Scientist: This site on the single-stranded DNA-binding protein of Enterococcus plantarum mixes acidic side chains, exposed backbone and hydrophobic patches. How can an antibody Fv cover the greasy parts while giving the polar groups partners in place of water?

The target is: MERGSLMNADNLVVLNGRLTKEVDLRYSQNGNAVAKFTVAVSRSRKEQDGSRKADFHNCIAFLKTAEIIADHFIKGSMIGIVGELQDNNYEKDGVKHYNKQIVVDTFGFRESRASSDN

The starting Fv is: VH: QVQLVQSGGEVKKPGASVKVSCKASGYTSTYYSISWVRQAPGQGLEWMGWIQMNSGAANYEQKFQGRVTMTTDTSTGTAYMELRSLTSDDTAVYYCARRDLPNPYTDTISALDVWGQGTTVTVSS VL: DIQLTQSPDSLAVSLGERATINCKSSQSLFRSYQNKYRLAWYQQKPGQPPKLLIYWASDRFSGVPDRFSGSGSGTDFTLTISSLQAEDVAVYYCQQSHRRPWTFGGGTKVDIK

In silico complex, binder last:
């Protein structure tokens, strides 16, 4: 995908949120690193009780990105993600599952601190 | 050059709590983690857990889950480890140690390169 | 969790002779991105905090004398002191940073024979 064209802009996801659990780092049969994790992102709109709902986004990273994310992010860490939405379809016990995941292109560290409590 | 300076040694009775501080000094940012490692007399190094300074996220070893709380004060660059319900088995030297958090474009050494001087905690009945 | 087993528990080596310390991991410590093994070695002298010697299994940390070297691959790693000096009397620990929780070996005490 090339940046600077309408085609490059057609599938872009930007997330800023928190990891909900430990990063699942595994190596494929070819020795390639794969990291799976979930990012919780609060919605901007408040509910009637003053709380904010969160959306949970399944993310997958490969190779260098997978290992770096697994090294430096834990449950509760803030993370910024740039990537693209892809199908995550699979078959288990004869049942087909039609899911989505975000394939990470790049990521960033985010500060959570006193500002996030305000 | 980063230094880690820990609070002084303490003598505690069983059932009490202890809170050890670990202050980073020198040039730095909040993009690092502080690990807590203890060592009972004559024993090896025992990992307790760690906390990310930039996020406040903490991870505890199973043995200490429920008894330990790790916190940060990013305005002072200080990490804290509180261990509750002390027993004589908790008599040890408690160390803090640091690893920098890299940006996505640099490699880390992935090791504990800076260690505090240690804080001796004695639990006696 | 990744278990690290050090051997021997202790050894005595004559001044100027080679000391060899082993660390075995319950699983591979390889990181394909770095093409390195996530194993570190620490030296701890009595009454002092640990001091980093080796990272990535074989890379010497800044200020560490050339007589200290690390080697190994997969699950089997070695710290070698090529010519033991009096100041090298210490306990040596390996530590993995491949998977959380990070873990230490049990330590190897090195004394002068």
């Amino acid at each position: 995908m090339e940046r600077g064209s309408l085609m490059n802009a057609d599938n872009l996801v930007v997330l800023n949120g928190r990891l909900t659990k430990e990063v699942d780092l595994r190596y494929s049969q070819n020795g390639n690193a794969v990291a799976k994790f979930t990012v919780a992102v609060s919605r901007s709109r408040k509910e009637q009780d003053g709380s904010r709902k969160a959306d949970f986004h399944n993310c997958i990273a490969f190779l260098k990105t997978a290992e770096i994310i697994a090294d430096h992010f834990i449950k509760g860490s803030m993370i910024g993600i740039v990537g693209e939405l892809q199908d995550n379809n699979y078959e288990k016990d004869g049942v087909k599952h039609y899911n989505k995941q975000i394939v990470v292109d790049t990521f960033g560290f985010r500060e959570s601190r006193a500002s996030s409590d305000n | 050059q980063v230094q880690l300076v820990q609070s002084g040694g303490e003598v505690k009775k069983p059932g009490a709590s202890v809170k050890v501080s670990c202050k980073a000094s020198g040039y730095t940012s909040t993009y690092y983690s502080i690990s807590w490692v203890r060592q009972a007399p004559g024993q090896g190094l025992e990992w307790m857990g760690w906390i990310q300074m930039n996020s406040g996220a903490a991870n505890y070893e199973q043995k200490f889950q429920g008894r330990v709380t790790m916190t940060t004060d990013t305005s002072t660059g200080t990490a804290y480890m509180e261990l509750r319900s002390l027993t004589s088995d908790d008599t040890a030297v408690y160390y803090c140690a640091r690893r920098d958090l890299p940006n996505p474009y640099t490699d880390t050494i992935s090791a504990l390169d800076v260690w505090g001087q240690g804080t001796t905690v004695t639990v006696s009945s | 969790d990744i278990q690290l087993t050090q051997s021997p528990d202790s050894l005595a080596v004559s001044l100027g002779e080679r000391a060899t310390i082993n660390c075995k991991s319950s699983q591979s410590l390889f990181r394909s991105y770095q093409n390195k093994y996530r194993l570190a070695w620490y030296q701890q002298k009595p009454g002092q905090p640990p001091k980093l010697l080796i990272y990535w299994a074989s890379d010497r940390f800044s200020g560490v004398p050339d007589r200290f070297s690390g080697s190994g691959s997969g699950t089997d790693f070695t710290l070698t002191i090529s010519s033991l000096q009096a100041e090298d009397v210490a306990v040596y620990y390996c530590q993995q940073s491949h998977r959380r929780p990070w873990t230490f070996g049990g330590g190897t005490k090195v004394d002068i024979k």

Colleague: Every structure and outcome we discuss is computed, not measured. Numbering runs sequentially along each chain, without an antibody scheme. Each trial is compared with the baseline, the best design so far.

Scientist: Take heavy-chain W50K with light-chain S32R. Trp50 rests against target Ile74, and Ser32 hydrogen-bonds to target Glu67. What happens?

Colleague: The modelled interaction gets weaker, so the start remains the baseline. No reliable pose emerges. Lysine may be a poor substitute for an aromatic ring beside isoleucine, but neither mutation is isolated.

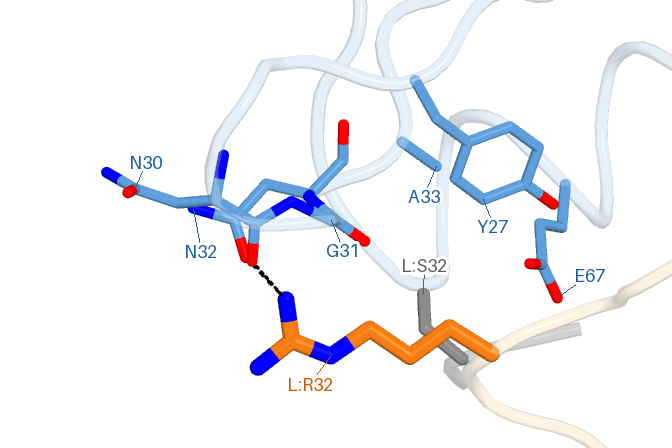
Light-chain S32R is shown near target Asn30, Gly31 and Glu67, with the old side chain gray, the new one orange and target residues blue. These views use one predicted model apiece and draw its polar contacts as dashes; a bond that most other predictions lack is treated as absent in the text.

Scientist: What about heavy-chain Y105E with light-chain S32R+H98Y? Tyr105 grazes target Thr106, Ser32 bonds to target Glu67, and His98 lies against target Tyr27.

Colleague: The modelled interaction gets much stronger, and all three are carried forward. Glu105 forms a salt bridge with target Arg3, while Tyr98 makes only marginal contact. Arg32 keeps a backbone hydrogen bond to Glu67 and reaches the backbone of target Asn30 and Gly31. Arginine's length and donor groups plausibly suit that loop, though the gain belongs to the set.

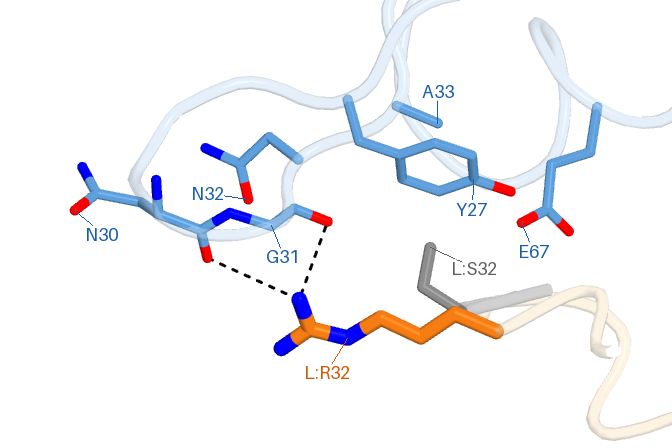
Light-chain S32R is shown with target Asn30, Gly31 and Glu67.

Scientist: And heavy-chain P104L with light-chain R32S? Pro104 sits on target Phe107, and Arg32 links that loop to Glu67.

Colleague: That weakens the modelled interaction, and neither is kept. Leu104 only brushes target Glu2, and Ser32 scarcely meets Glu67. Light-chain Tyr33 also loses its hydrogen bonds to target Gly31 and Asn32, so Arg32 may help position its neighbour.

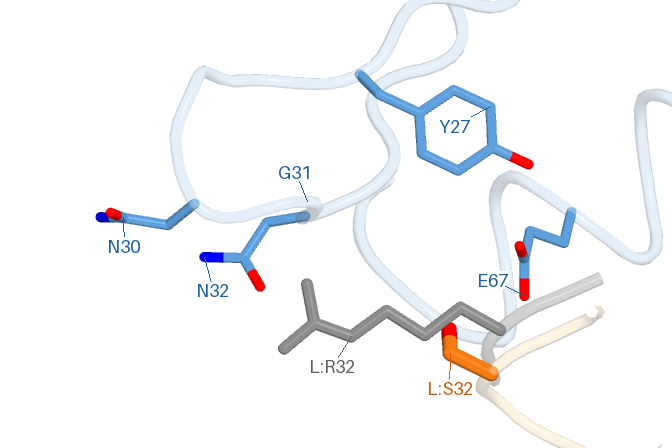
Light-chain R32S appears beside target Gly31, Asn32 and Glu67.

Scientist: Consider heavy-chain S55R with light-chain R31S. Ser55 contacts target Ser77 and Met78, and its backbone bonds to target Arg18. Arg31 touches target Glu67 and pairs with target Asp71.

Colleague: The modelled interaction becomes much weaker, and the baseline stands. Without a dependable pose, I can only infer that arginine is crowded or repelled near Arg18, or that losing the Asp71 salt bridge is costly.

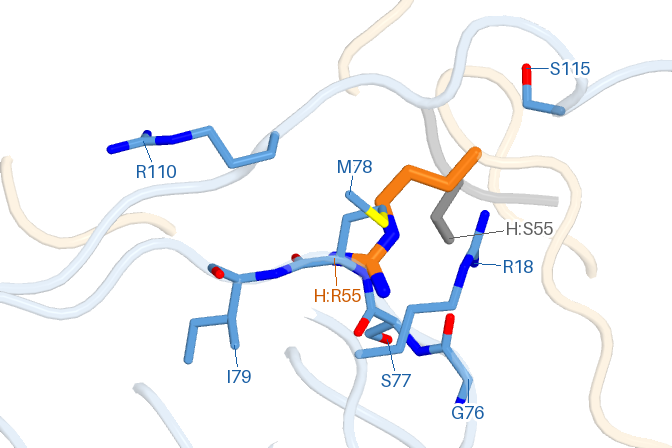
Heavy-chain S55R is laid onto the earlier pose near target Arg18, Ser77 and Met78.

Scientist: How does heavy-chain M53F+A58T+E105N fare? Met53 has no steady contact, Ala58 skims target Ile74, and Glu105 pairs with target Arg3.

Colleague: The modelled interaction is about unchanged, so the baseline stays. Phe53 finds no partner, Thr58 still skims Ile74, and Asn105 has no lasting contact. The Arg3 salt bridge therefore looks dispensable, unless other changes offset its loss.

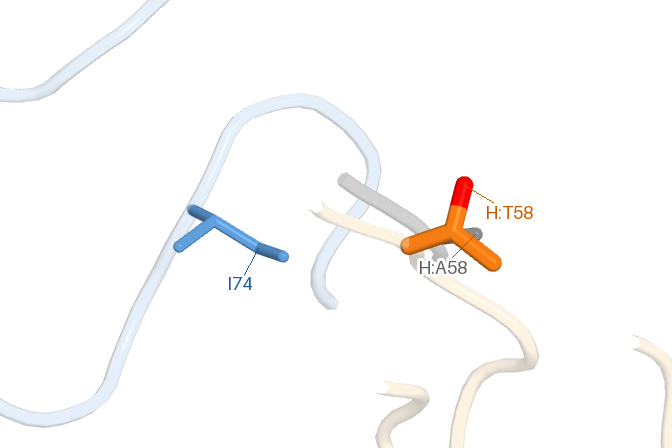
Heavy-chain A58T is shown beside target Ile74.

Scientist: What does heavy-chain Q52E do alone? Gln52 hydrogen-bonds to target Ser77 and the backbone of target His72.

Colleague: It strengthens the modelled interaction and joins the baseline. Glu52 gives up the His72 bond but keeps the Ser77 bond and settles against that residue. A carboxylate may accept serine's hydrogen bond better. Contacts also shift elsewhere, with heavy-chain Tyr31 meeting target Glu111, so the cause may not be purely local.

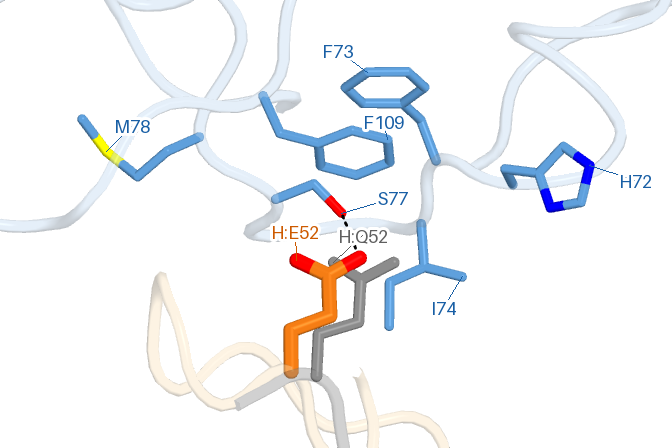
Heavy-chain Q52E is shown with target His72 and Ser77.

Scientist: Now heavy-chain A57H+P102S. Ala57 nestles against target Ile74 and Gly76, and Pro102 against target Ile68, His72 and Phe109.

Colleague: A much weaker modelled interaction results, and both are dropped. The binder cannot be placed with confidence. Histidine may be too large for alanine's space, although the pair leaves the cause open.

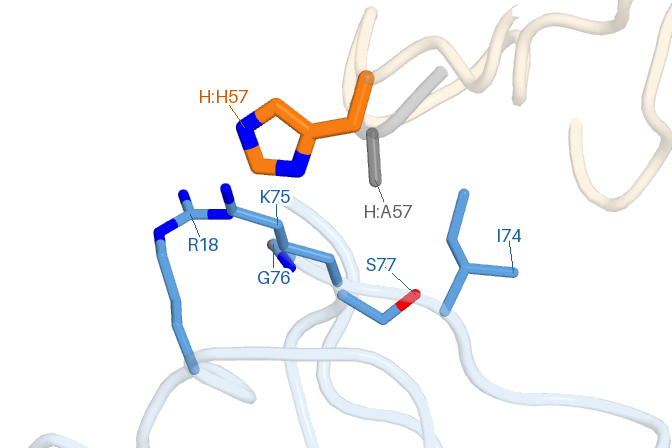
Heavy-chain A57H appears near target Ile74 and Gly76.

Scientist: What of light-chain Y33I+R38G? Tyr33 bonds to target Gly31, Asn32 and Glu67 and lies across target Ala33, Leu63 and Lys64. Arg38 pairs with target Asp71 and bonds to target His72.

Colleague: The modelled interaction gets far weaker, leaving the baseline as it is. Ile33 retains only packing against Lys64 and Glu67, Gly38 has no stable contact, and light-chain Arg31 and Arg32 lose contacts too. Removing both a polar aromatic ring and a positive charge probably loosens this whole binder loop.

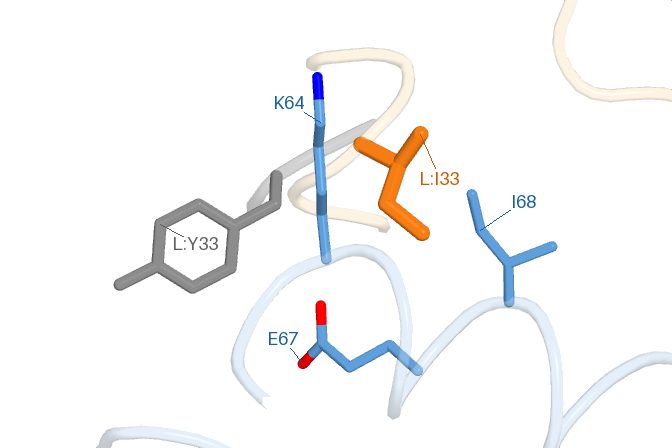
Light-chain Y33I is shown near target Lys64, Glu67 and Ile68, with the old binder laid onto the new pose.

Scientist: Then heavy-chain R99T+P102L with light-chain R32S? Arg99 bonds to target His72, Pro102 touches target Ile68, His72 and Phe109, and Arg32 bonds to target Gly31 and Glu67.

Colleague: These make the modelled interaction much weaker, and none is retained. Thr99 loses His72, Leu102 makes only glancing contact, and Ser32 bonds just to Glu67. Light-chain Tyr33 again loses its bonds to target Gly31 and Asn32, which fits a supporting role for Arg32 without isolating it.

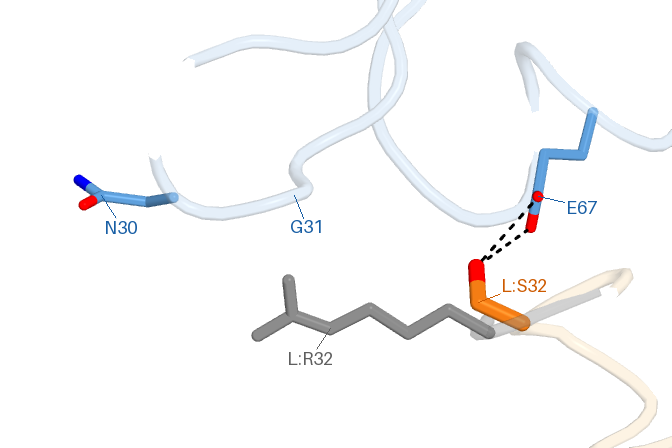
Light-chain R32S is shown with target Asn30, Gly31 and Glu67.

Scientist: In heavy-chain T30N+A58I, the old residues only just reach the target, Thr30 at Glu111 and Ala58 at Ile74. What follows?

Colleague: The modelled interaction gets stronger, and both enter the baseline. Asn30 presses against Glu111 and hydrogen-bonds to it, while Ile58 merely grazes target Ile74 and Lys75. The amide donating to a carboxylate is an appealing explanation, but Ile58 may contribute.

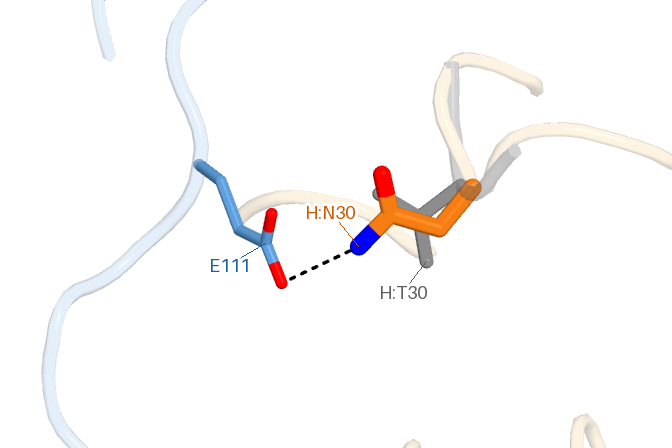
Heavy-chain T30N is shown beside target Glu111.

Scientist: And heavy-chain N59F+P102R? Asn59 brushes target Glu22 and Ile74, and Pro102 now rests on target His72 and Phe109.

Colleague: Together they strengthen the modelled interaction and are kept. Phe59 remains marginal, and Arg102 has no consistent partner. Heavy-chain Pro104 gains contact with Phe109, but the contacts do not really explain this result.

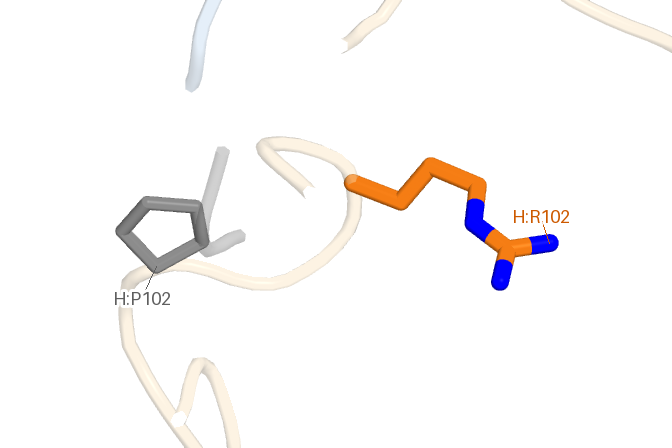
Heavy-chain P102R is shown with the old binder laid onto the new pose and no target residue close enough to draw.

Scientist: What about light-chain R31L alone? Arg31 lies against target Glu67 and Asp71, forming a salt bridge with the latter.

Colleague: The modelled interaction weakens, so arginine stays. Leu31 still touches Glu67 but loses Asp71, and light-chain Tyr33 loses its hold on target Asn32. This suggests that hydrophobic bulk cannot replace positive charge on this acidic helix.

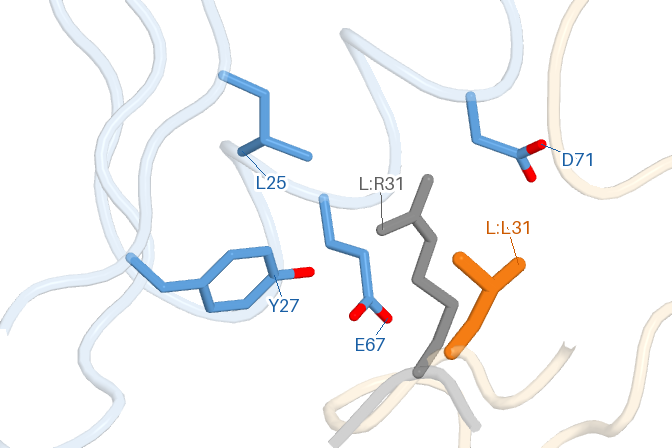
Light-chain R31L appears with target Glu67 and Asp71.

Scientist: Consider heavy-chain E52F+P104M with light-chain R38Y. Glu52 bonds to target Ser77, Pro104 contacts target Phe107 and Phe109, and Arg38 pairs with target Asp71.

Colleague: The modelled interaction is far weaker, and the baseline holds. There is no trustworthy pose. Putting bulky rings at two polar contacts could be responsible, as could losing proline's rigid shape.

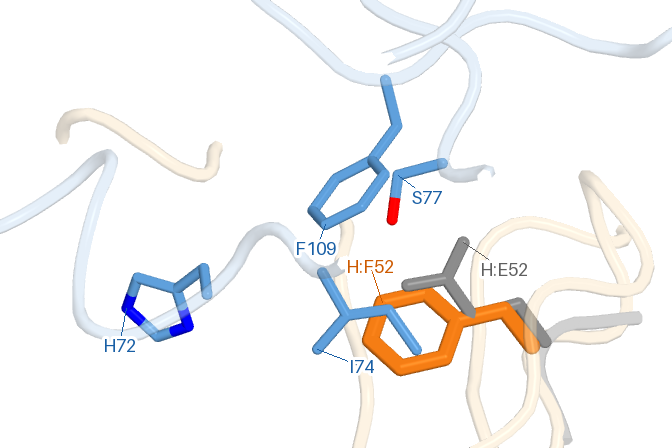
Heavy-chain E52F is laid onto the earlier pose near target His72, Ile74 and Ser77.

Scientist: How about heavy-chain P104V with light-chain R32N+Y33K? Pro104 meets those same phenylalanines, while Arg32 and Tyr33 span the target's Gly31 loop and Glu67 helix.

Colleague: The modelled interaction weakens greatly, and all three are discarded. No convincing placement emerges. Lysine lacks tyrosine's broad face and may be repelled by target Lys64, but any of the three could matter.

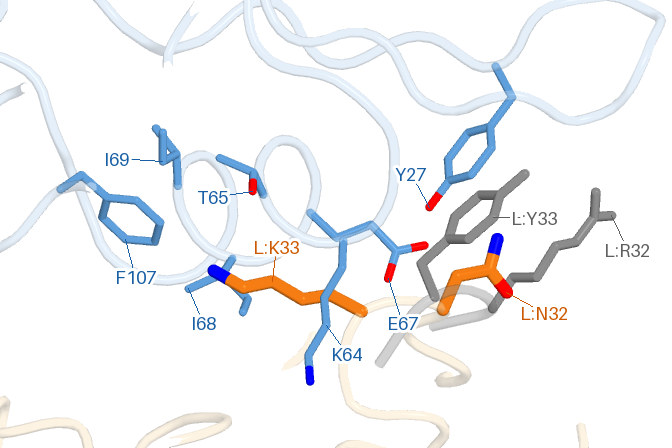
Light-chain R32N+Y33K is laid onto the earlier pose near target Tyr27, Lys64 and Glu67.

Scientist: And light-chain R38S+R100P? Arg38 pairs with target Asp71. Arg100 pairs with target Glu22, touches target Ile74, and bonds to the backbone of target Ala70, Asp71 and Phe73.

Colleague: The modelled interaction gets much weaker, so both arginines remain. The pose is too uncertain to read. Neither replacement can form a salt bridge, and proline cannot donate to the carbonyls at the helix end, which probably removes an anchor.

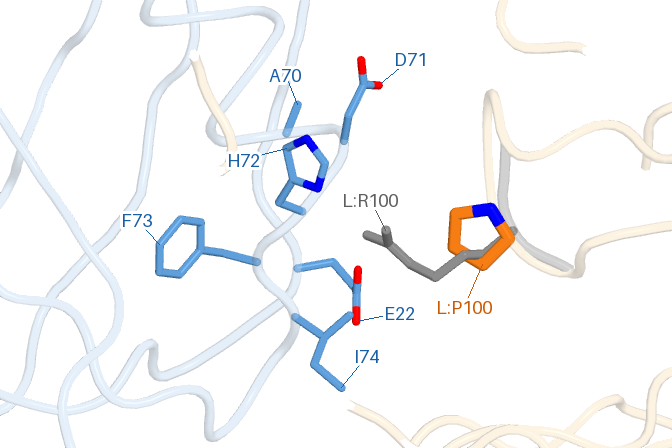
Light-chain R100P is laid onto the earlier pose near target Glu22, Ala70, Asp71 and Phe73.

Scientist: Which design is best overall?

Colleague: The one carrying heavy-chain T30N+Q52E+A58I+N59F+P102R+Y105E and light-chain S32R+H98Y. Its modelled interaction is much stronger than the start's, and its interface is confidently predicted.

Its sequence is: VH: QVQLVQSGGEVKKPGASVKVSCKASGYTSNYYSISWVRQAPGQGLEWMGWIEMNSGAIFYEQKFQGRVTMTTDTSTGTAYMELRSLTSDDTAVYYCARRDLRNPETDTISALDVWGQGTTVTVSS VL: DIQLTQSPDSLAVSLGERATINCKSSQSLFRRYQNKYRLAWYQQKPGQPPKLLIYWASDRFSGVPDRFSGSGSGTDFTLTISSLQAEDVAVYYCQQSYRRPWTFGGGTKVDIK

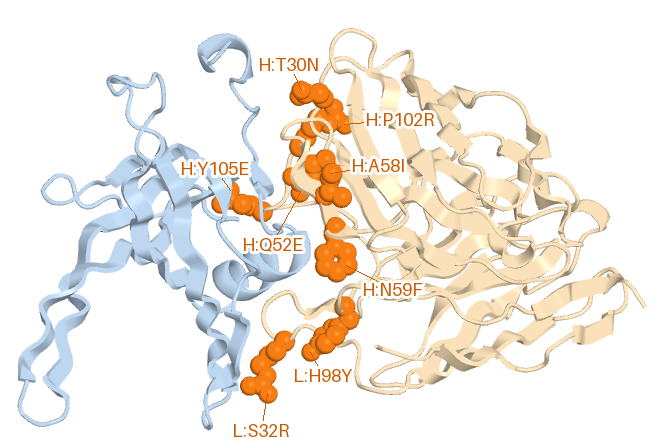
The whole final complex shows the target in pale blue and the binder in pale orange, with side chains that differ from the start as orange spheres.

Scientist: So what does this target want from a binder?

Colleague: On the light chain, the predictions favor arginines at 31, 38 and 100, serving target Asp71, Glu22 and the backbone at the helix end. They also favor light-chain Arg32 and Tyr33, a long donor and a polar aromatic, between target Gly31 and Glu67.

On the heavy chain, they favor a carboxylate at 52 for target Ser77 and an amide at 30 for target Glu111. Heavy-chain Trp50 and small Ala57 cover target Ile74, while heavy-chain Tyr31, Leu101 and Pro104 cover the patch formed by target Phe107 and Phe109.

They disfavor removing those light-chain arginines or Tyr33, replacing heavy-chain Trp50 or Pro104, and putting large residues at heavy-chain 55 or 57. Only heavy-chain Q52E and light-chain R31L appear alone, so the other preferences are inferences from contacts and combined mutations.